The target was endonuclease YncB, of the thermonuclease family, from Aquimonas voraii.

Target sequence: MGFFGREPVALVLLASMALPGCAPAQPSIVGQASVVDGDSLEIRGERIRLFGIDSPEARQTCTRDGRPWRCGQTAGQRLEALIGGRNLRCEPEDVDRYGRVVAVCYEGEIDLNGALVAEGLALAYRDFSRRYVPDEDAARSAGRGVWAPGVQFEPPW

Starting binder sequence: RREFSPIRLLLYMRRLARKLSPEISARMEAFRASVGAGADNDEIIRRAREEVGFTDEDIDRVYRDP

All structures and binding outcomes were computed predictions, not laboratory measurements.

Trial 1 took the starting binder as the reference and put arginine in place of Ser34 and threonine in place of Val35. Ser34, ending helix 2, had grazed target Pro24, and loop residue Val35 had packed against target Pro27. As modeled, the pair appeared to impair binding and was dropped. Arg34 found no lasting partner, Thr35 only brushed the target, and binder Arg32 stopped packing against target Gln26. Polar threonine may have suited the proline ring less well than valine.

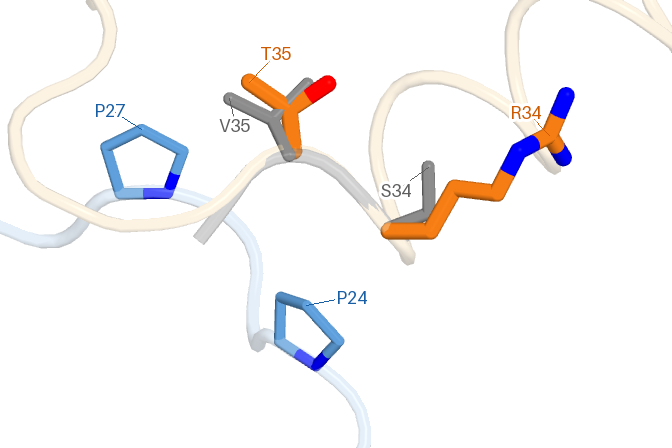
Binder Arg34 and Thr35 near target Pro24 and Pro27, with old side chains gray, new ones orange and target residues blue. In every panel, a dashed line is a polar contact in that particular model; some don't hold up in repeat predictions, and the text doesn't count them.

Trial 2 put alanine in place of both Arg8 and Arg15 in helix 1. These had formed salt bridges with target Glu46 and Asp94 and hydrogen bonds to the backbone of target Gly99 and Val95, respectively. The predicted change in binding was a large decrease, and the reference stood. No reliable binding mode emerged, plausibly because methyl side chains could make none of those polar contacts.

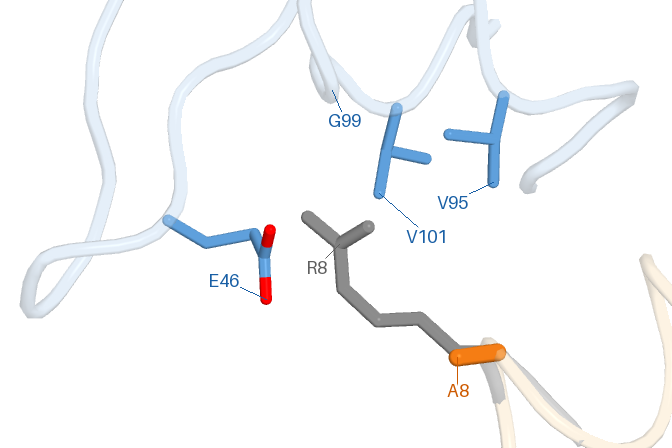
Alanine in place of Arg8, overlaid on the reference pose near target Glu46 and Gly99.

Trial 3 combined lysine in place of Arg8, histidine in place of Tyr12, tyrosine in place of Arg32 and glutamate in place of Asp65. Arg8 had engaged target Glu46 and Gly99, Tyr12 had rested on target Val95, and Arg32 had hydrogen-bonded to target Gln26 and Pro92. Asp65 had no stable contact. The variant was predicted to lose much of its affinity and was discarded. Its placement was uncertain, leaving the responsible substitution unidentified.

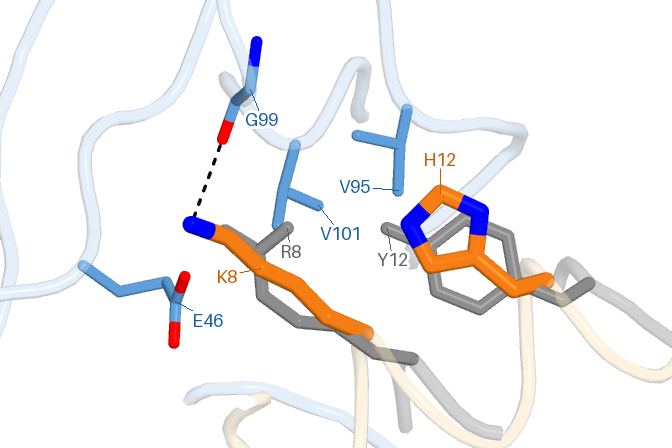
Substituted binder residues Lys8 and His12 near target Glu46, Val95 and Gly99.

Trial 4 put asparagine in place of Leu11 and tryptophan in place of Tyr12. Leu11 had lain along the target strand from Pro92 to Val95, with Tyr12 also covering that valine. With both substitutions made, binding was expected to be far poorer, and neither was kept. The complex was ill defined, possibly because a polar amide could not reproduce leucine's hydrophobic packing.

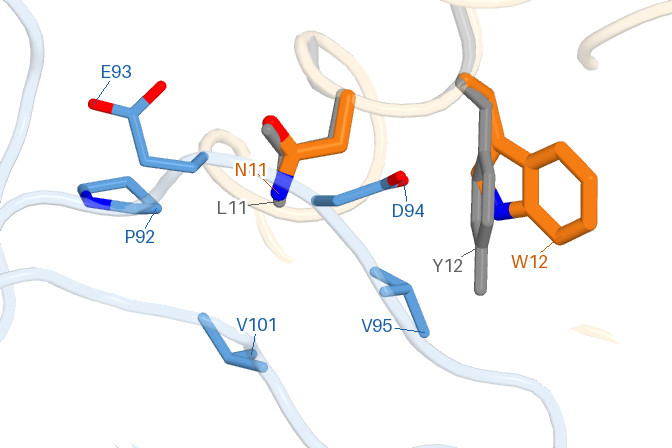
New binder residues Asn11 and Trp12, overlaid on the reference pose beside target Pro92 to Val95.

Trial 5 introduced isoleucine in place of Leu10 and glutamine in place of both Arg32 and Gly36. Leu10 had touched target Pro27, Arg32 had engaged target Gln26 and Pro92, and Gly36 had shared a backbone hydrogen bond with target Ala25. In the model, this set appeared to impair binding severely and was rejected. No dependable pose remained. Losing glycine's flexibility may have disturbed the binder loop.

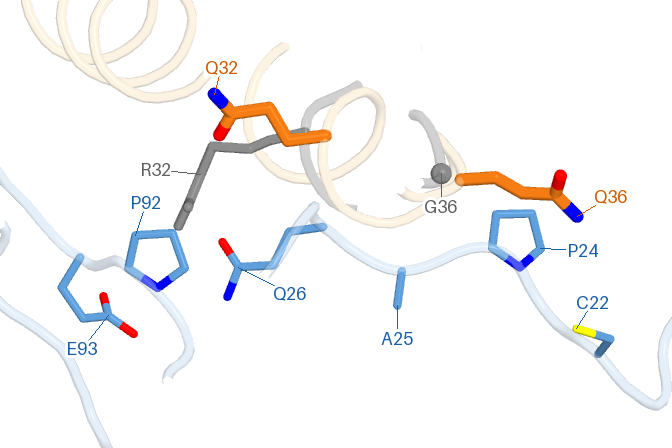
Glutamine in place of Arg32 and Gly36, overlaid on the reference pose near target Ala25, Gln26 and Pro92.

Trial 6 put glutamate in place of Arg14 and phenylalanine in place of Ala33. Arg14 had engaged both the carboxylate and the backbone of target Glu93, and Ala33 had bonded backbone to backbone with target Ala25. The computed effect on binding was a steep decrease, leaving the reference unchanged. The binder could not be placed reliably. Repulsion from target Glu93 or crowding by the new ring could have contributed.

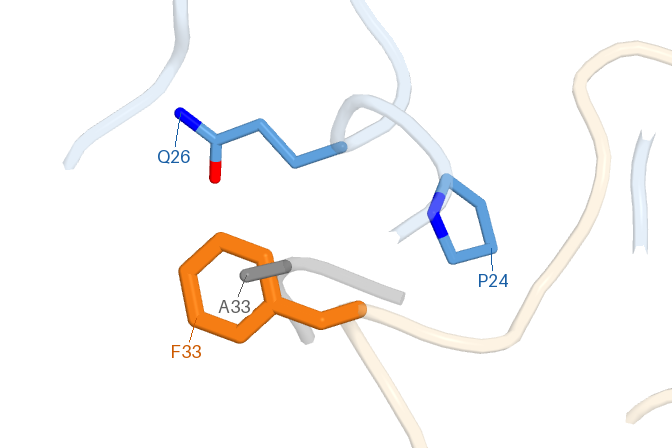
Phenylalanine in place of Ala33 near target Pro24 and Gln26.

Trial 7 combined leucine in place of Ile7, proline in place of Arg8, phenylalanine in place of Val35 and glutamate in place of Gly36. On the target, Ile7 had contacted Pro27, Ser28, Ile29 and Pro92, while the other three had reached Glu46, Gly99, Pro27 and Ala25. The variant lost predicted affinity heavily and was set aside. It had no credible pose, perhaps because proline, lacking an amide hydrogen, distorted helix 1.

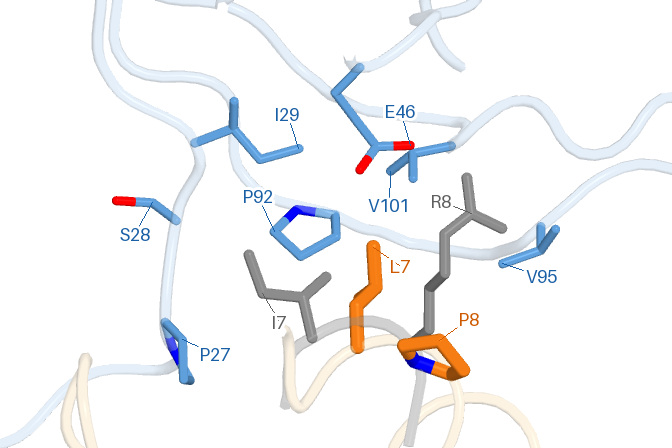
New binder residues Leu7 and Pro8, overlaid on the reference pose near target Ile29, Glu46 and Pro92.

Trial 8 put valine in place of Leu11, histidine in place of Arg32 and isoleucine in place of Gly36. Leu11 had spanned target Pro92 to Val95, Arg32 had contacted target Gln26 and Pro92, and Gly36 had bonded to target Ala25. With these substitutions, binding was predicted to be poorer, and the reference stood. Val11 reached only target Asp94 and Val95, His32 bonded through its backbone to target Gln26, and Ile36 met target Pro24. Binder Ala37 replaced Ala33 in bonding to target Ala25, while Leu10 left target Pro27 and Arg14 lost its bond to the target Glu93 backbone. The shorter valine probably covered the strand less well, although the loop contacts also shifted.

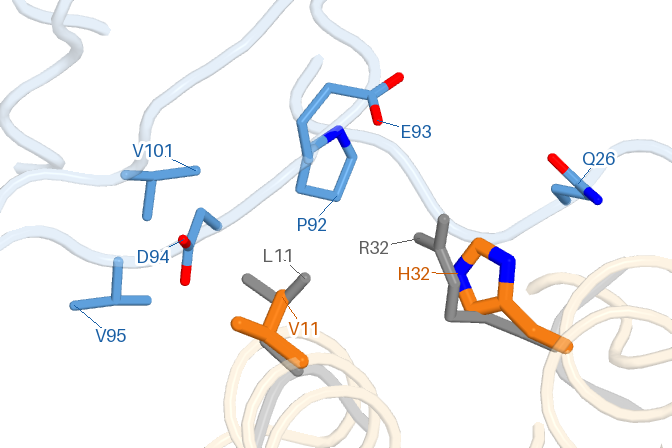
Substituted binder residues Val11 and His32 near target Gln26 and Pro92 to Val95.

Trial 9 introduced methionine in place of Ile7, glutamate in place of Leu11 and glutamine in place of Arg15. Ile7 had packed between target Pro27 to Ile29 and Pro92, while Leu11 and Arg15 had met the strand bearing target Asp94 and Val95. As modeled, the combination appeared to impair binding greatly and was dropped. No clear binding mode survived, plausibly because Glu11 brought negative charge to a hydrophobic contact flanked by acidic residues.

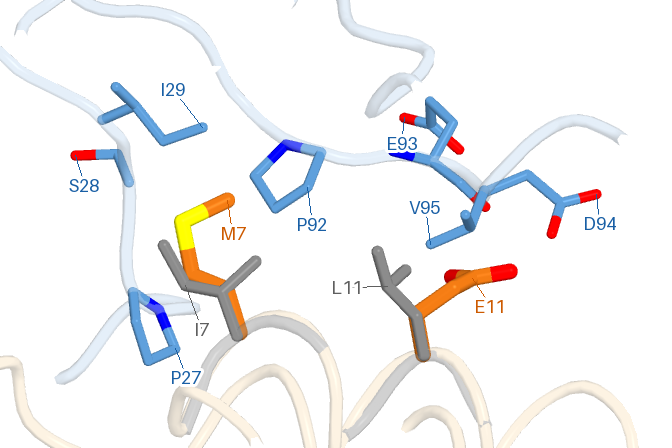
New binder residues Met7 and Glu11, overlaid on the reference pose near target Ile29 and Pro92 to Val95.

Trial 10 put tryptophan in place of Leu10, phenylalanine in place of Leu11 and methionine in place of Tyr12. These had covered target Pro27, Pro92 to Val95, and Val95, respectively. The predicted change in binding was a large decrease, and none was retained. The pose was unreliable, suggesting that shape mattered here as well as hydrophobicity.

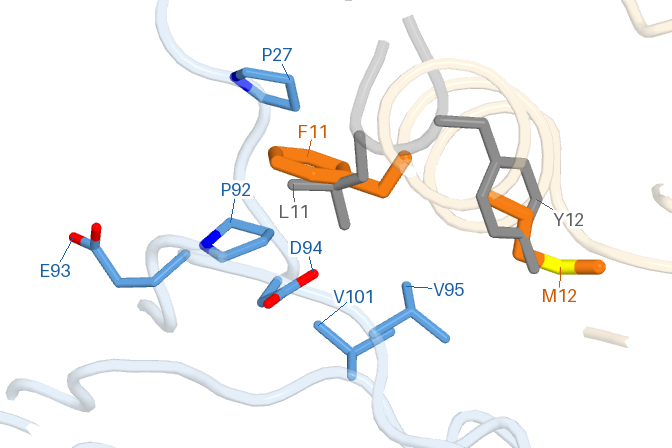
Substituted binder residues Phe11 and Met12 near target Pro92 to Val95 and Val101.

Trial 11 put glutamine in place of Arg8 and glutamate in place of Ala30. Arg8 had paired with target Glu46 and bonded to the target Gly99 backbone, whereas Ala30, in helix 2, had no lasting contact. The variant was predicted to gain affinity and became the reference. Gln8 kept the backbone bond, and Glu30 had no stable partner. Binder Ser5 now hydrogen-bonded to target Glu46, and Ile7 exchanged target Ser28 for Val101. Target Glu93 lost its packing with Leu11 and its salt bridge with Arg14. The smaller glutamine may have let helix 1 settle more favorably, but its effect was not separated from that of Glu30.

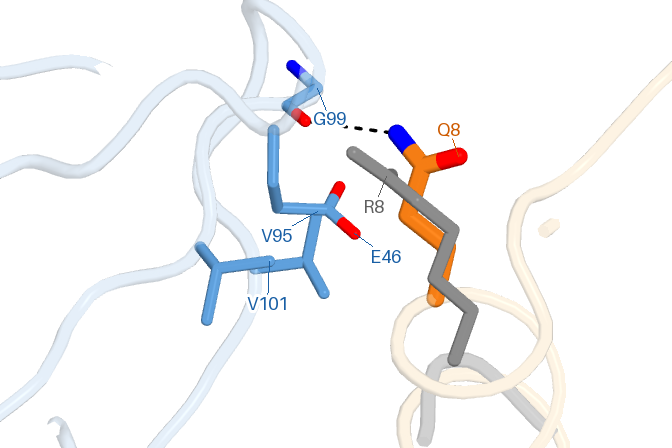
Glutamine in place of Arg8 near target Glu46, Gly99 and Val101.

Trial 12 put threonine in place of Leu11 and phenylalanine in place of Arg14. Leu11 had sat against target Pro92, Asp94, Val95 and Val101, and Arg14 had bonded to the target Glu93 backbone. With this pair, binding was expected to be much poorer, and the reference stood. The binder's position was unresolved, perhaps because threonine was too small and polar to fill leucine's site.

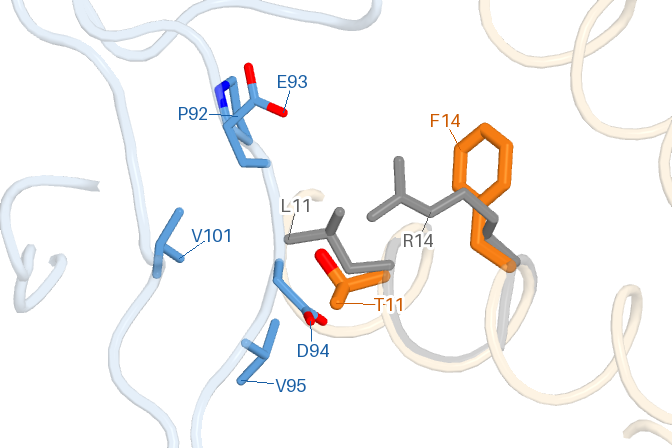
New binder residues Thr11 and Phe14, overlaid on the reference pose near target Pro92 to Val95 and Val101.

Trial 13 altered the same strand contacts, with histidine in place of Leu11 and serine in place of Arg14. The modeled pair appeared to weaken binding sharply and was discarded. No trustworthy complex was obtained. The polar imidazole ring probably suited the target's valines poorly.

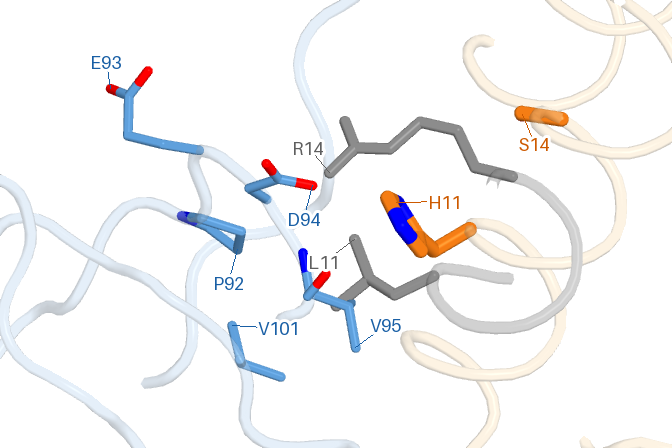
Substituted binder residues His11 and Ser14 near target Glu93, Val95 and Val101.

Trial 14 put arginine in place of Leu11, at that same strand site, and histidine in place of Ala33, whose backbone had bonded to target Ala25. The computed change in binding was a large decrease, and neither was kept. The pose was uncertain. Despite the nearby target Asp94, a positive charge may not have compensated for lost nonpolar packing.

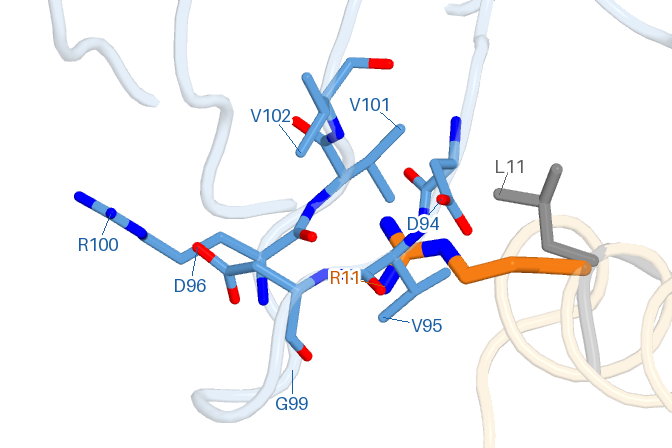
Arginine in place of Leu11, overlaid on the reference pose near target Asp94, Val95, Asp96 and Val101.

Trial 15 combined valine in place of Ile7, tyrosine in place of Arg32 and serine in place of Gly38. Ile7 had touched target Pro27, Ile29, Pro92 and Val101, Arg32 had bonded to and lain against target Gln26, and Gly38 had no stable contact. The variant gained predicted affinity and became the reference. Val7 gave up only target Pro27, which Tyr32 now covered, and Ser38 stayed free. Binder Ala33 and Gly36 gained backbone hydrogen bonds with target Gln26 and Ala25, respectively. Aromatic rings pack well against proline, which may have helped align the backbones. However, Tyr32 had also been part of the unfavorable trial 3, so any benefit likely depended on its context.

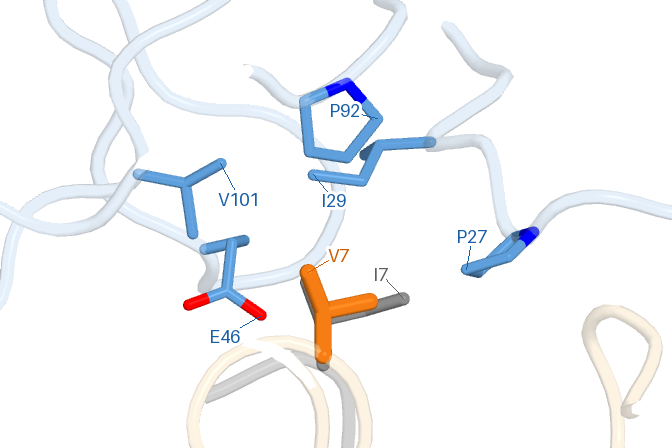
Valine in place of Ile7 near target Pro27, Ile29, Pro92 and Val101.

Trial 16 introduced lysine in place of Leu10, methionine in place of Leu11, glutamate in place of Tyr12 and isoleucine in place of Ala33. The first three had together covered target Pro27, Pro92, Asp94, Val95 and Val101, and Ala33 had bonded to target Gln26. With all four made, binding was predicted to be far poorer, and the reference stood. No convincing pose emerged, plausibly because two charges now faced nonpolar surfaces.

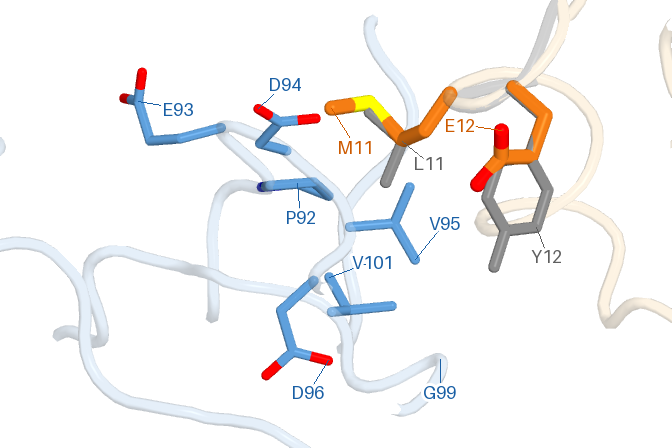
New binder residues Met11 and Glu12, overlaid on the reference pose near target Asp94, Val95 and Val101.

Trial 17 put methionine in place of Leu10, glutamine in place of Arg15, alanine in place of Val35 and glycine in place of Ala37. Leu10 and Val35 had packed against target Pro27, Arg15 had engaged target Asp94 and Val95, and Ala37 had grazed target Ser28. As modeled, the set appeared to enhance binding and was carried forward. Met10 still covered target Pro27, and Gln15 hydrogen-bonded to target Asp94 and the Val95 backbone, suggesting that a neutral amide sufficed there. Ala35 only skimmed the target, Gly37 had no lasting contact, and Arg14 lost its bond to target Glu93. These contacts did not readily explain the gain.

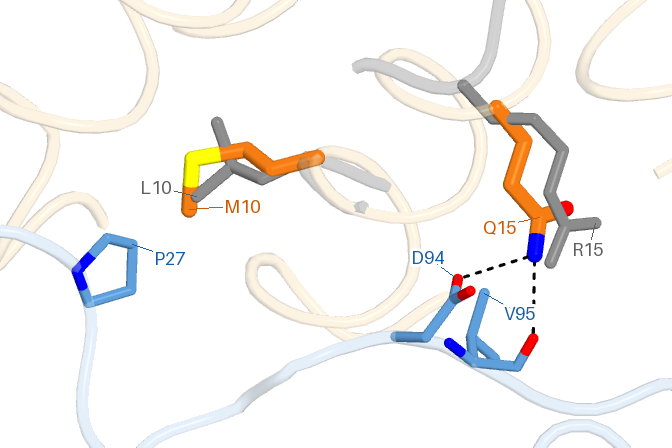
Substituted binder residues Met10 and Gln15 near target Pro27, Asp94 and Val95.

The best design overall accumulated the substitutions of trials 11, 15 and 17. It was predicted to bind far better than the starting binder, through a confidently modeled interface.

Final binder sequence: RREFSPVQLMLYMRQLARKLSPEISARMEEFYASAGGSADNDEIIRRAREEVGFTDEDIDRVYRDP

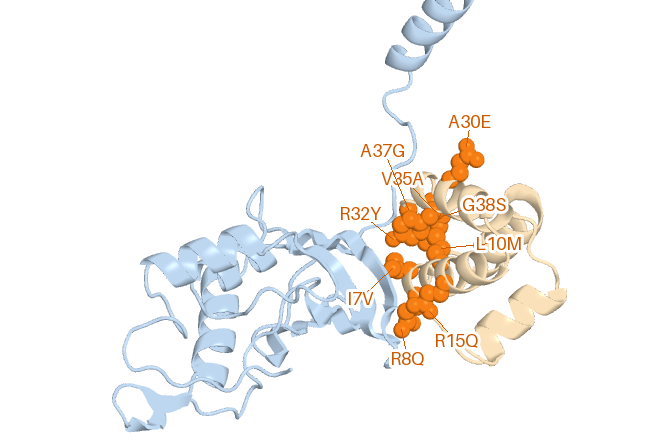
The final complex, with the target pale blue, the binder pale orange and side chains differing from the start shown as orange spheres.

The predictions favored a hydrophobic face on helix 1, with Val7 against target Ile29, Pro92 and Val101, methionine or leucine at position 10 against target Pro27, and Tyr12 against target Val95. At its center, Leu11 covered target Pro92, Asp94, Val95 and Val101. Every variant replacing it fared worse, though always alongside other substitutions. Around this face, neutral hydrogen-bonding side chains sufficed: Ser5 for target Glu46, Gln8 for target Gly99, and Gln15 for target Asp94 and Val95.

At the target loop from Pro24 to Pro27, the favored binder packed with aromatic Tyr32 and small Ser34 and made backbone hydrogen bonds through Ala33 and Gly36. The predictions disfavored combinations that enlarged those last two residues, placed charges at binder positions 10 to 12, or cut both positions 8 and 15 back to alanine.